The target was a DUF4399 domain-containing protein from Pseudomonadota.

Target sequence: MIKIFSLIIPFLFFSLETTSNDFDSLECREGNPEVFFITPNQNLVTSTGVINLEFGIKNFNIAPAGQMACDSGHHHLLINVPLPDLTRPIPSDENHIHYGKGQTSDTIELPKGVHRLRLVLGNFAHIPHEDPIISDELIIEVR

Starting nanobody (VHH), numbered sequentially along the chain: QVQLQESGGGLVQAGGSLRLSCAASGNSEDLNVIGWYRQAPGKEREFVAAINVGGNTKYADSVKGRFTISRDNAKNTVYLQMNSLKPEDTAVYYCASILILYWGQGTQVTVSS

In silico complex, binder last:
Amino acid sequence: MIKIFSLIIPFLFFSLETTSNDFDSLECREGNPEVFFITPNQNLVTSTGVINLEFGIKNFNIAPAGQMACDSGHHHLLINVPLPDLTRPIPSDENHIHYGKGQTSDTIELPKGVHRLRLVLGNFAHIPHEDPIISDELIIEVR
Amino acid sequence: QVQLQESGGGLVQAGGSLRLSCAASGNSEDLNVIGWYRQAPGKEREFVAAINVGGNTKYADSVKGRFTISRDNAKNTVYLQMNSLKPEDTAVYYCASILILYWGQGTQVTVSS
């Protein structure tokens, strides 16, 4: 990690060497980020509409919305909706739930029927990252 | 219970300037990061700028160098100074508590050519 403001050394890494993480970068990542459901860990058929959810993350950090670190995000849960425009803020409504304080769990109520759930990470401004980090779809049937 | 009240919008010719204000009240955690988003007619809302209580800022690329966000923590007021305005800056501008993604009512900015 190369730094900052030394006026003294314009030598072998000029400019080129400053591939740095700065505050204007919306992303910096190492590895292949993933987001997924920990609970349930597979499609679920249940007689109860009360569903406990736990969210996981790999190769990326969880931070509250508004925290301007480039290697972080927070979970958004999509319920029965397609992926939104991945270049704009994710909507906030009953089908797009924001976990903007960095929450990694929730308990939701689903009516009888088949429900399609998906996670998307949002950056500090609630916008999906440039190379979006999106979970597989989870299907929950409530009978 | 965040309250956000935008003001300062209006009609201005291209190349002109406007200063938007956002008076904020609520618990300090929800007011730590205040930002501006905008929505042009027929478009989806987009990020403009944000500032935290420590004065750190972020800007959308489309406004860097023309817009400046600042805040007065004593008054809980956030400002957006908009210089060198272009017709493409025409939109409703919304002040937001970014942590909870809560918006004010918005203020209209119209830039005529």

All structures here, and every gain, loss or tie in binding, were computed rather than measured.

The first design made the replacement I100->T in CDR3, and predicted binding was weaker. I100 had only grazed target K101, and with the smaller, polar threonine the complex could not be modelled reliably. So light a contact did little to explain the loss. The starting nanobody remained the baseline.

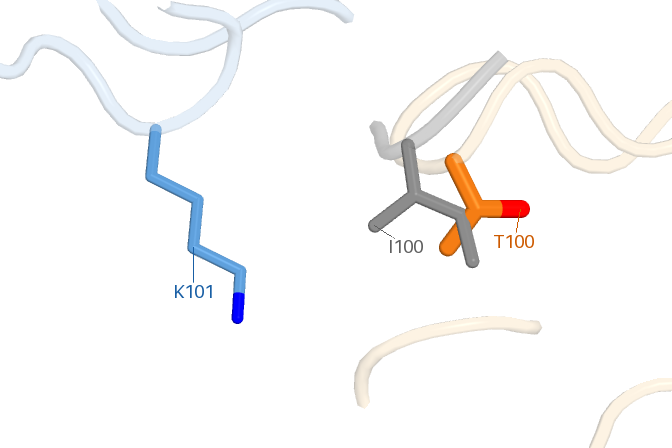
I100->T near target K101, with the old side chain in gray, the new one in orange and target residues in blue. In every panel, a dashed line is a polar contact in that particular model; some don't hold up in repeat predictions, and the text doesn't count them.

As a result of L101->F in CDR3, predicted affinity increased. The leucine had rested against target H98 and H126, and phenylalanine kept both while also reaching target S92. Its broad, flat ring probably covered this histidine-lined surface more fully. This design became the baseline.

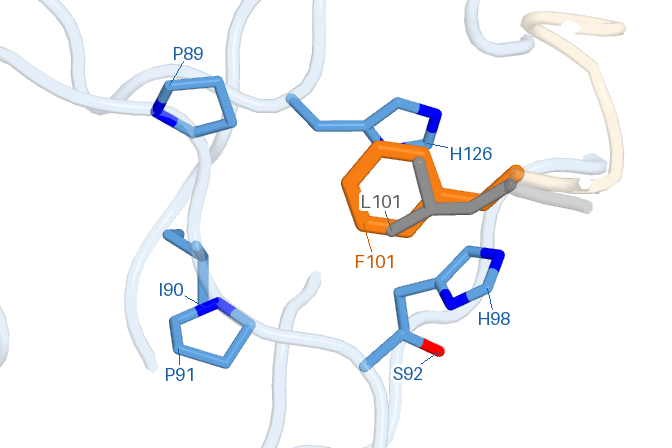
L101->F among target P89, I90, P91, S92, H98 and H126.

The next design combined N52->L, T57->V and Y59->F in CDR2 with L99->F in CDR3, and its computed affinity fell far below the baseline. N52 and T57 had brushed target M68, Y59 had brushed target D22 and F23, and L99 had leaned on target K101. The CDR2 replacements all removed polar groups, while L99->F added bulk. No dependable pose emerged, the loss could not be assigned to any one replacement, and none was kept.

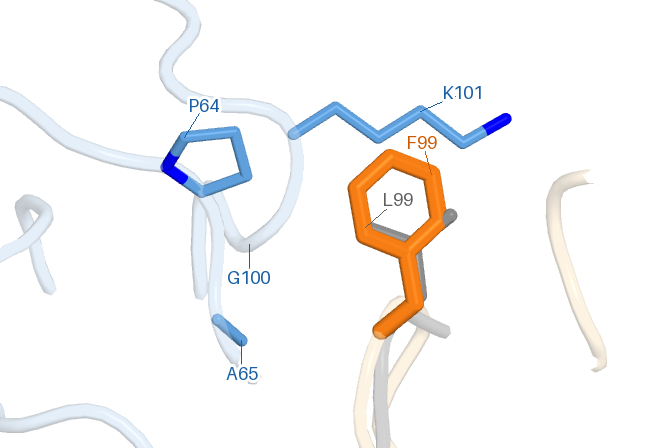
L99->F with target P64, A65, G100 and K101.

With S28->E in CDR1, the nanobody was expected to bind about equally well. Neither serine nor glutamate made lasting contact with the target, so the added negative charge apparently had nothing to act on. The baseline kept S28.

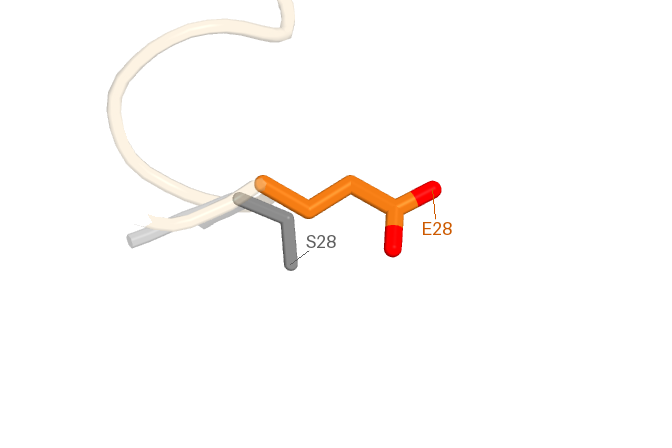
S28->E, with no target residue close enough to be drawn.

Predicted binding after L99->F alone was weaker. Phenylalanine preserved the leucine's contact with target K101 and added target P64, but neighboring binder residue I98 lost its packing against target A65. The ring may have suited the available space less well than leucine, despite touching more of the target. L99 stayed. The loss was smaller than in the earlier combination, suggesting that the CDR2 replacements had contributed there.

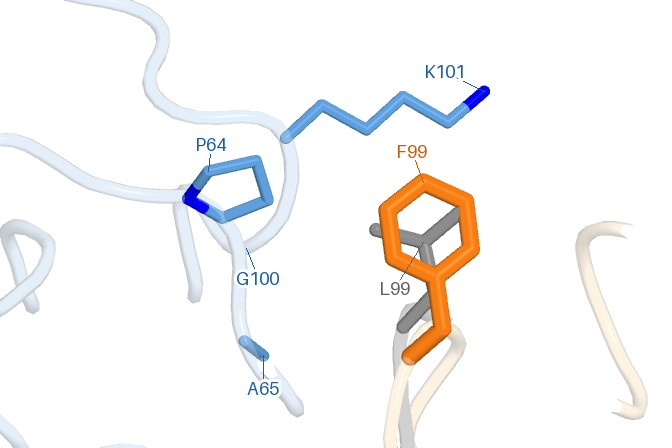
L99->F beside target P64, A65, G100 and K101.

As a result of V33->M in CDR1 together with L99->M, I100->V and F101->Y in CDR3, modelled affinity decreased. M33 extended the valine's contact with target G66 to M68 and F124, and M99 reached target P64 as well as K101. At position 100, light contact with target H98 and K101 gave way to a hydrogen bond from the valine's backbone to H98. Y101 retained the ring's contacts, and also packed against target I90 and hydrogen-bonded to its backbone.

Binder I98 again lost target A65, but the mostly richer contacts did not account for the decline, and no single replacement could be blamed. The baseline was unchanged.

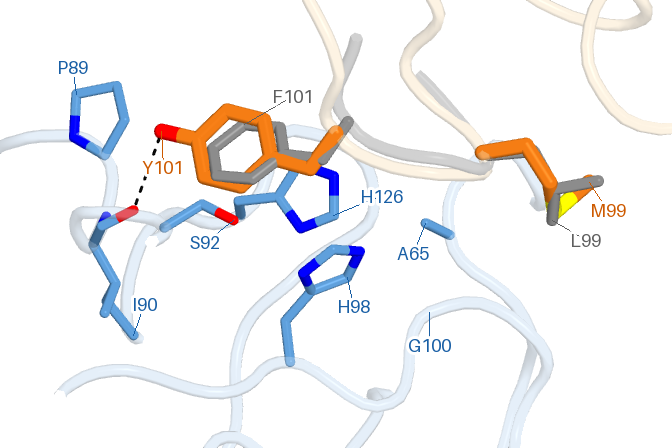
F101->Y and L99->M with target A65, P89, I90, S92, H98, G100 and H126.

For V33->T in CDR1, computed affinity improved over the baseline. Valine had simply packed against target G66, whereas threonine both packed there and hydrogen-bonded to the glycine's backbone. Threonine is nearly the same shape as valine but carries a hydroxyl, which probably let it engage that exposed backbone without adding bulk. Elsewhere, binder I98 gained contact with target G66, and binder E46 stopped packing against target R88. T33 joined F101 in the baseline.

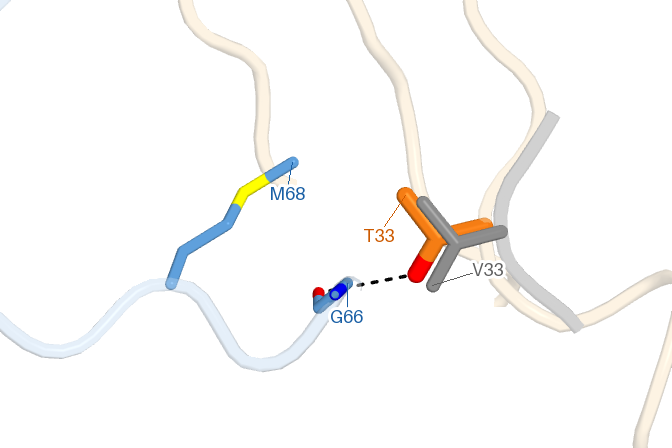
V33->T next to target G66 and M68.

With F101->G in CDR3, the nanobody was predicted to bind worse. The ring had by then lain against target P89, S92, H98 and H126, while glycine only skimmed the histidines. Binder E46 regained its packing on target R88, apparently without making up the difference. Together with the earlier gain over leucine, this suggested that the patch rewarded broad side-chain coverage. F101 was retained.

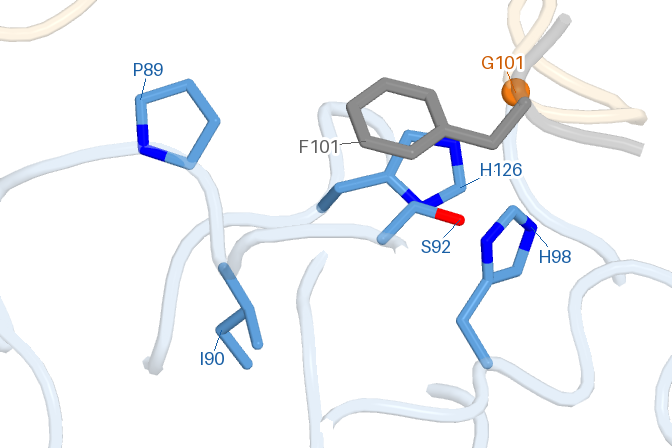
F101->G facing target P89, I90, S92, H98 and H126.

Modelled binding after A50->V, N52->I and N56->Y in CDR2, plus I98->Q in CDR3, was far weaker. A50 had sat against target F124, and both asparagines had lightly touched target M68. I98 had packed against target A65, G66 and F124, with its backbone hydrogen-bonded to target H126. The variant could not be placed with confidence. Crowding from the larger CDR2 residues and a polar group at position 98 were both plausible causes, but this design could not separate them. It was set aside.

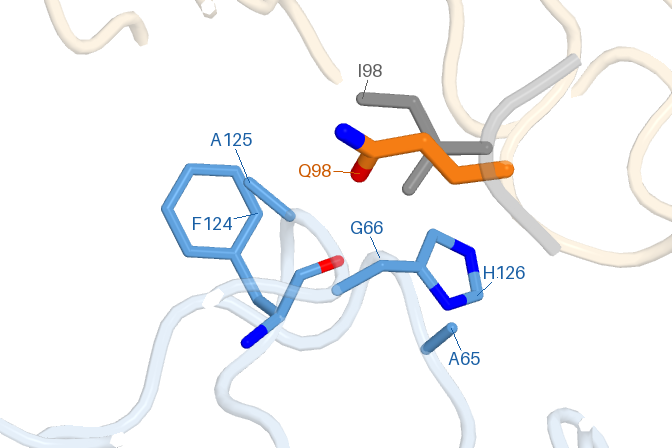
I98->Q, with the variant laid onto the baseline's pose, near target A65, G66, F124, A125 and H126.

After N56->S in CDR2, predicted affinity held roughly steady. Serine grazed target M68 just as asparagine had, although binder A50 no longer packed against target F124. Either small polar residue seemed adequate at this edge of the interface, and the baseline kept N56.

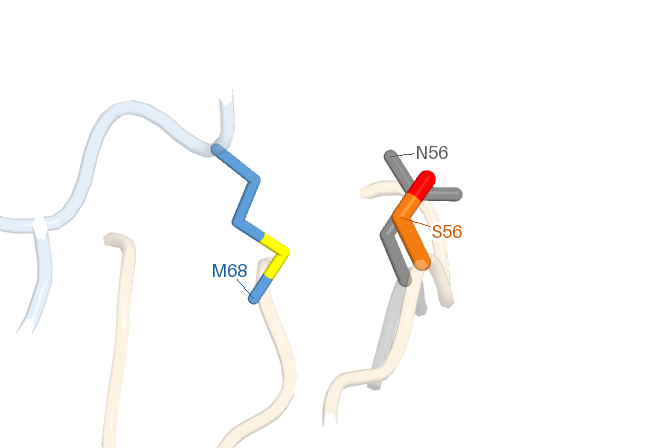
N56->S beside target M68.

For T33->H in CDR1 with I51->M, N52->T and N56->M in CDR2, computed affinity dropped far below the baseline. Histidine kept the threonine's packing and its hydrogen bond to the backbone of target G66. M51 lost the isoleucine's faint contact with target M68, while T52 and M56 pressed on M68 more closely than the asparagines had. These contacts offered no clear reason for so large a loss, and the replacements were all dropped.

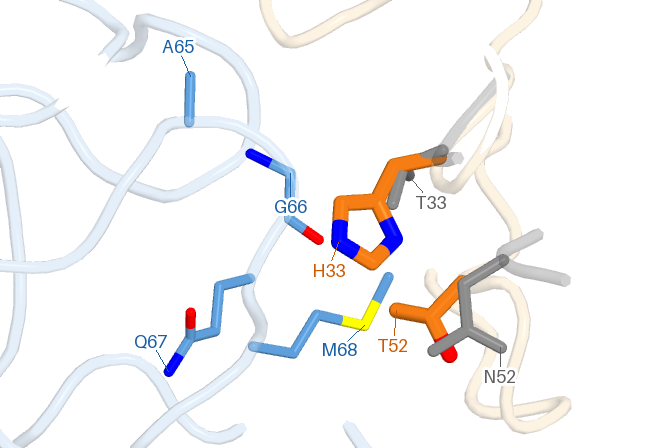
T33->H and N52->T with target A65, G66, Q67 and M68.

With I34->L in CDR1, V53->R and G54->A in CDR2, and I100->L in CDR3, the nanobody was expected to bind better. Positions 34, 53 and 54 had no persistent target contact before or after, and L100 grazed target K101 much as isoleucine had. Binder I98 lost its packing against target A65, showing that this contact was not essential for a predicted gain. The contacts left the improvement unexplained, though an effect on loop shape was possible. The replacements entered the baseline as a group, with none individually credited.

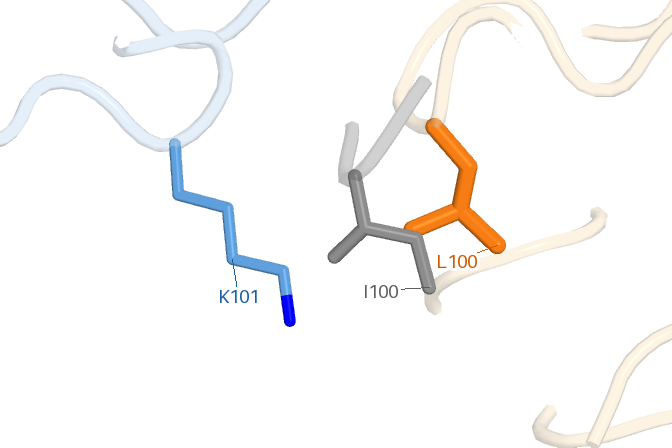
I100->L near target K101.

Predicted binding after L99->I in CDR3 was far weaker. Both isomers packed against target K101, so the contacts did not explain the drop. Isoleucine branches closer to the backbone than leucine, which may have disturbed the loop. As with phenylalanine, shape seemed to matter here beyond hydrophobicity, and L99 stayed.

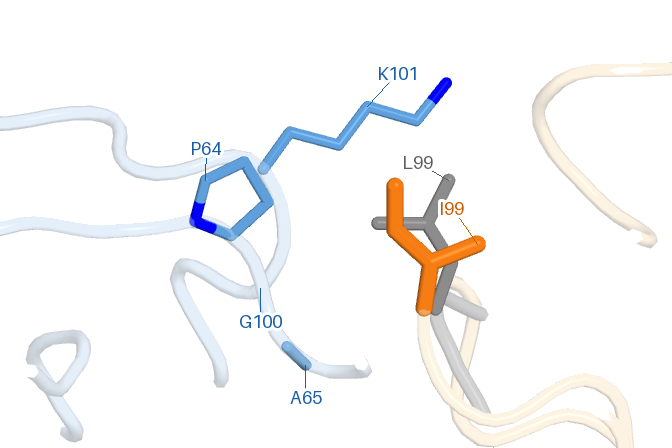
L99->I with target P64, A65, G100 and K101.

As a result of L100->F in CDR3, modelled affinity decreased. The ring packed against target K101, which leucine had only brushed, but binder F101 lost target S92 and binder F47 lost target F23. Binder E44 also moved away from the like-charged target D85. The larger residue may have shifted the nanobody enough to give up more useful packing than it gained. The baseline kept L100.

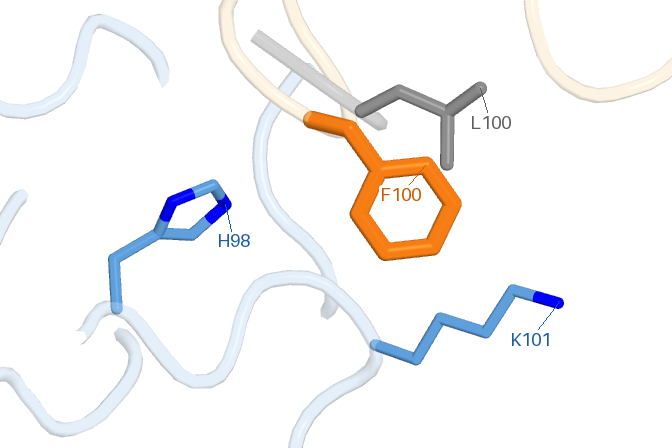
L100->F beside target H98 and K101.

For I98->S in CDR3, computed affinity fell far below the baseline. Isoleucine had packed against target G66 and hydrogen-bonded through its own backbone to target H126, while the serine variant yielded no reliable pose. Serine has the same backbone groups, so the hydrophobic side chain probably helped seat the loop. That reading also fitted the earlier design containing I98->Q. I98 was retained.

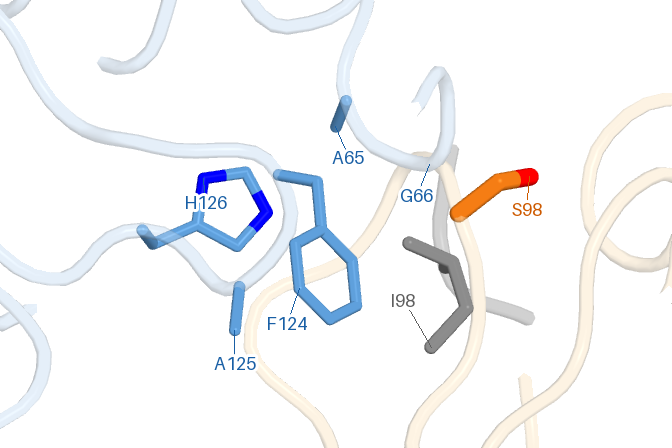
I98->S among target A65, G66, F124, A125 and H126.

The best design overall carried V33->T, I34->L, V53->R, G54->A, I100->L and L101->F. It was predicted to bind far better than the starting nanobody, with a confidently modelled interface.

Final sequence: QVQLQESGGGLVQAGGSLRLSCAASGNSEDLNTLGWYRQAPGKEREFVAAINRAGNTKYADSVKGRFTISRDNAKNTVYLQMNSLKPEDTAVYYCASILLFYWGQGTQVTVSS

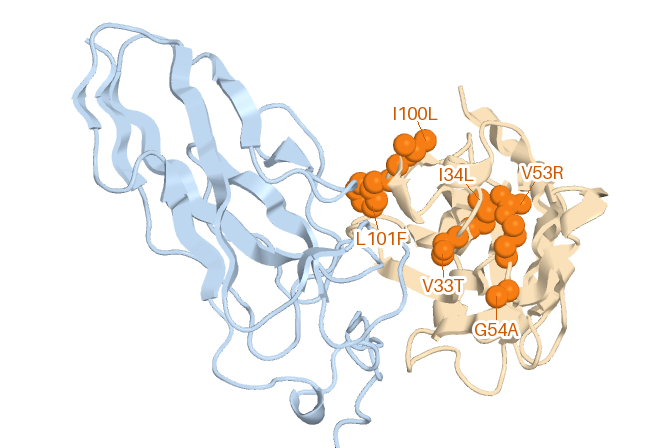
The whole final complex, with the target in pale blue, the binder in pale orange and the side chains that differ from the start as orange spheres.

For this target, the predictions favored a closely fitted, hydrophobic CDR3: isoleucine at binder position 98 against target G66 and H126, leucine at 99 against target K101, and phenylalanine at 101 across target P89, S92, H98 and H126. Position 100 did best with a medium aliphatic residue, although leucine was tested only in combination. At position 33, they favored a compact threonine able to hydrogen-bond to the backbone of target G66.

The rest of the modelled interface was never varied. Binder Y37 packed against target P89 and hydrogen-bonded to the backbone of A125, binder F47 covered target F23, F124, A125 and I127, and binder K58 lay along target F23, M68 and F124. Binder E44 hydrogen-bonded through its backbone to target R88. Like charges remained between binder E44 and target D85, and between binder D61 and target D22, but relieving them went untested.

The predictions disfavored polar residues at binder position 98, isoleucine or phenylalanine at 99, threonine or phenylalanine at 100, and loss of the ring at 101. Every design that replaced N52 while making CDR2 more hydrophobic near target M68 also fared far worse, though always alongside changes in another loop. S28->E and N56->S were about neutral, and extra contacts alone were a poor guide to predicted affinity.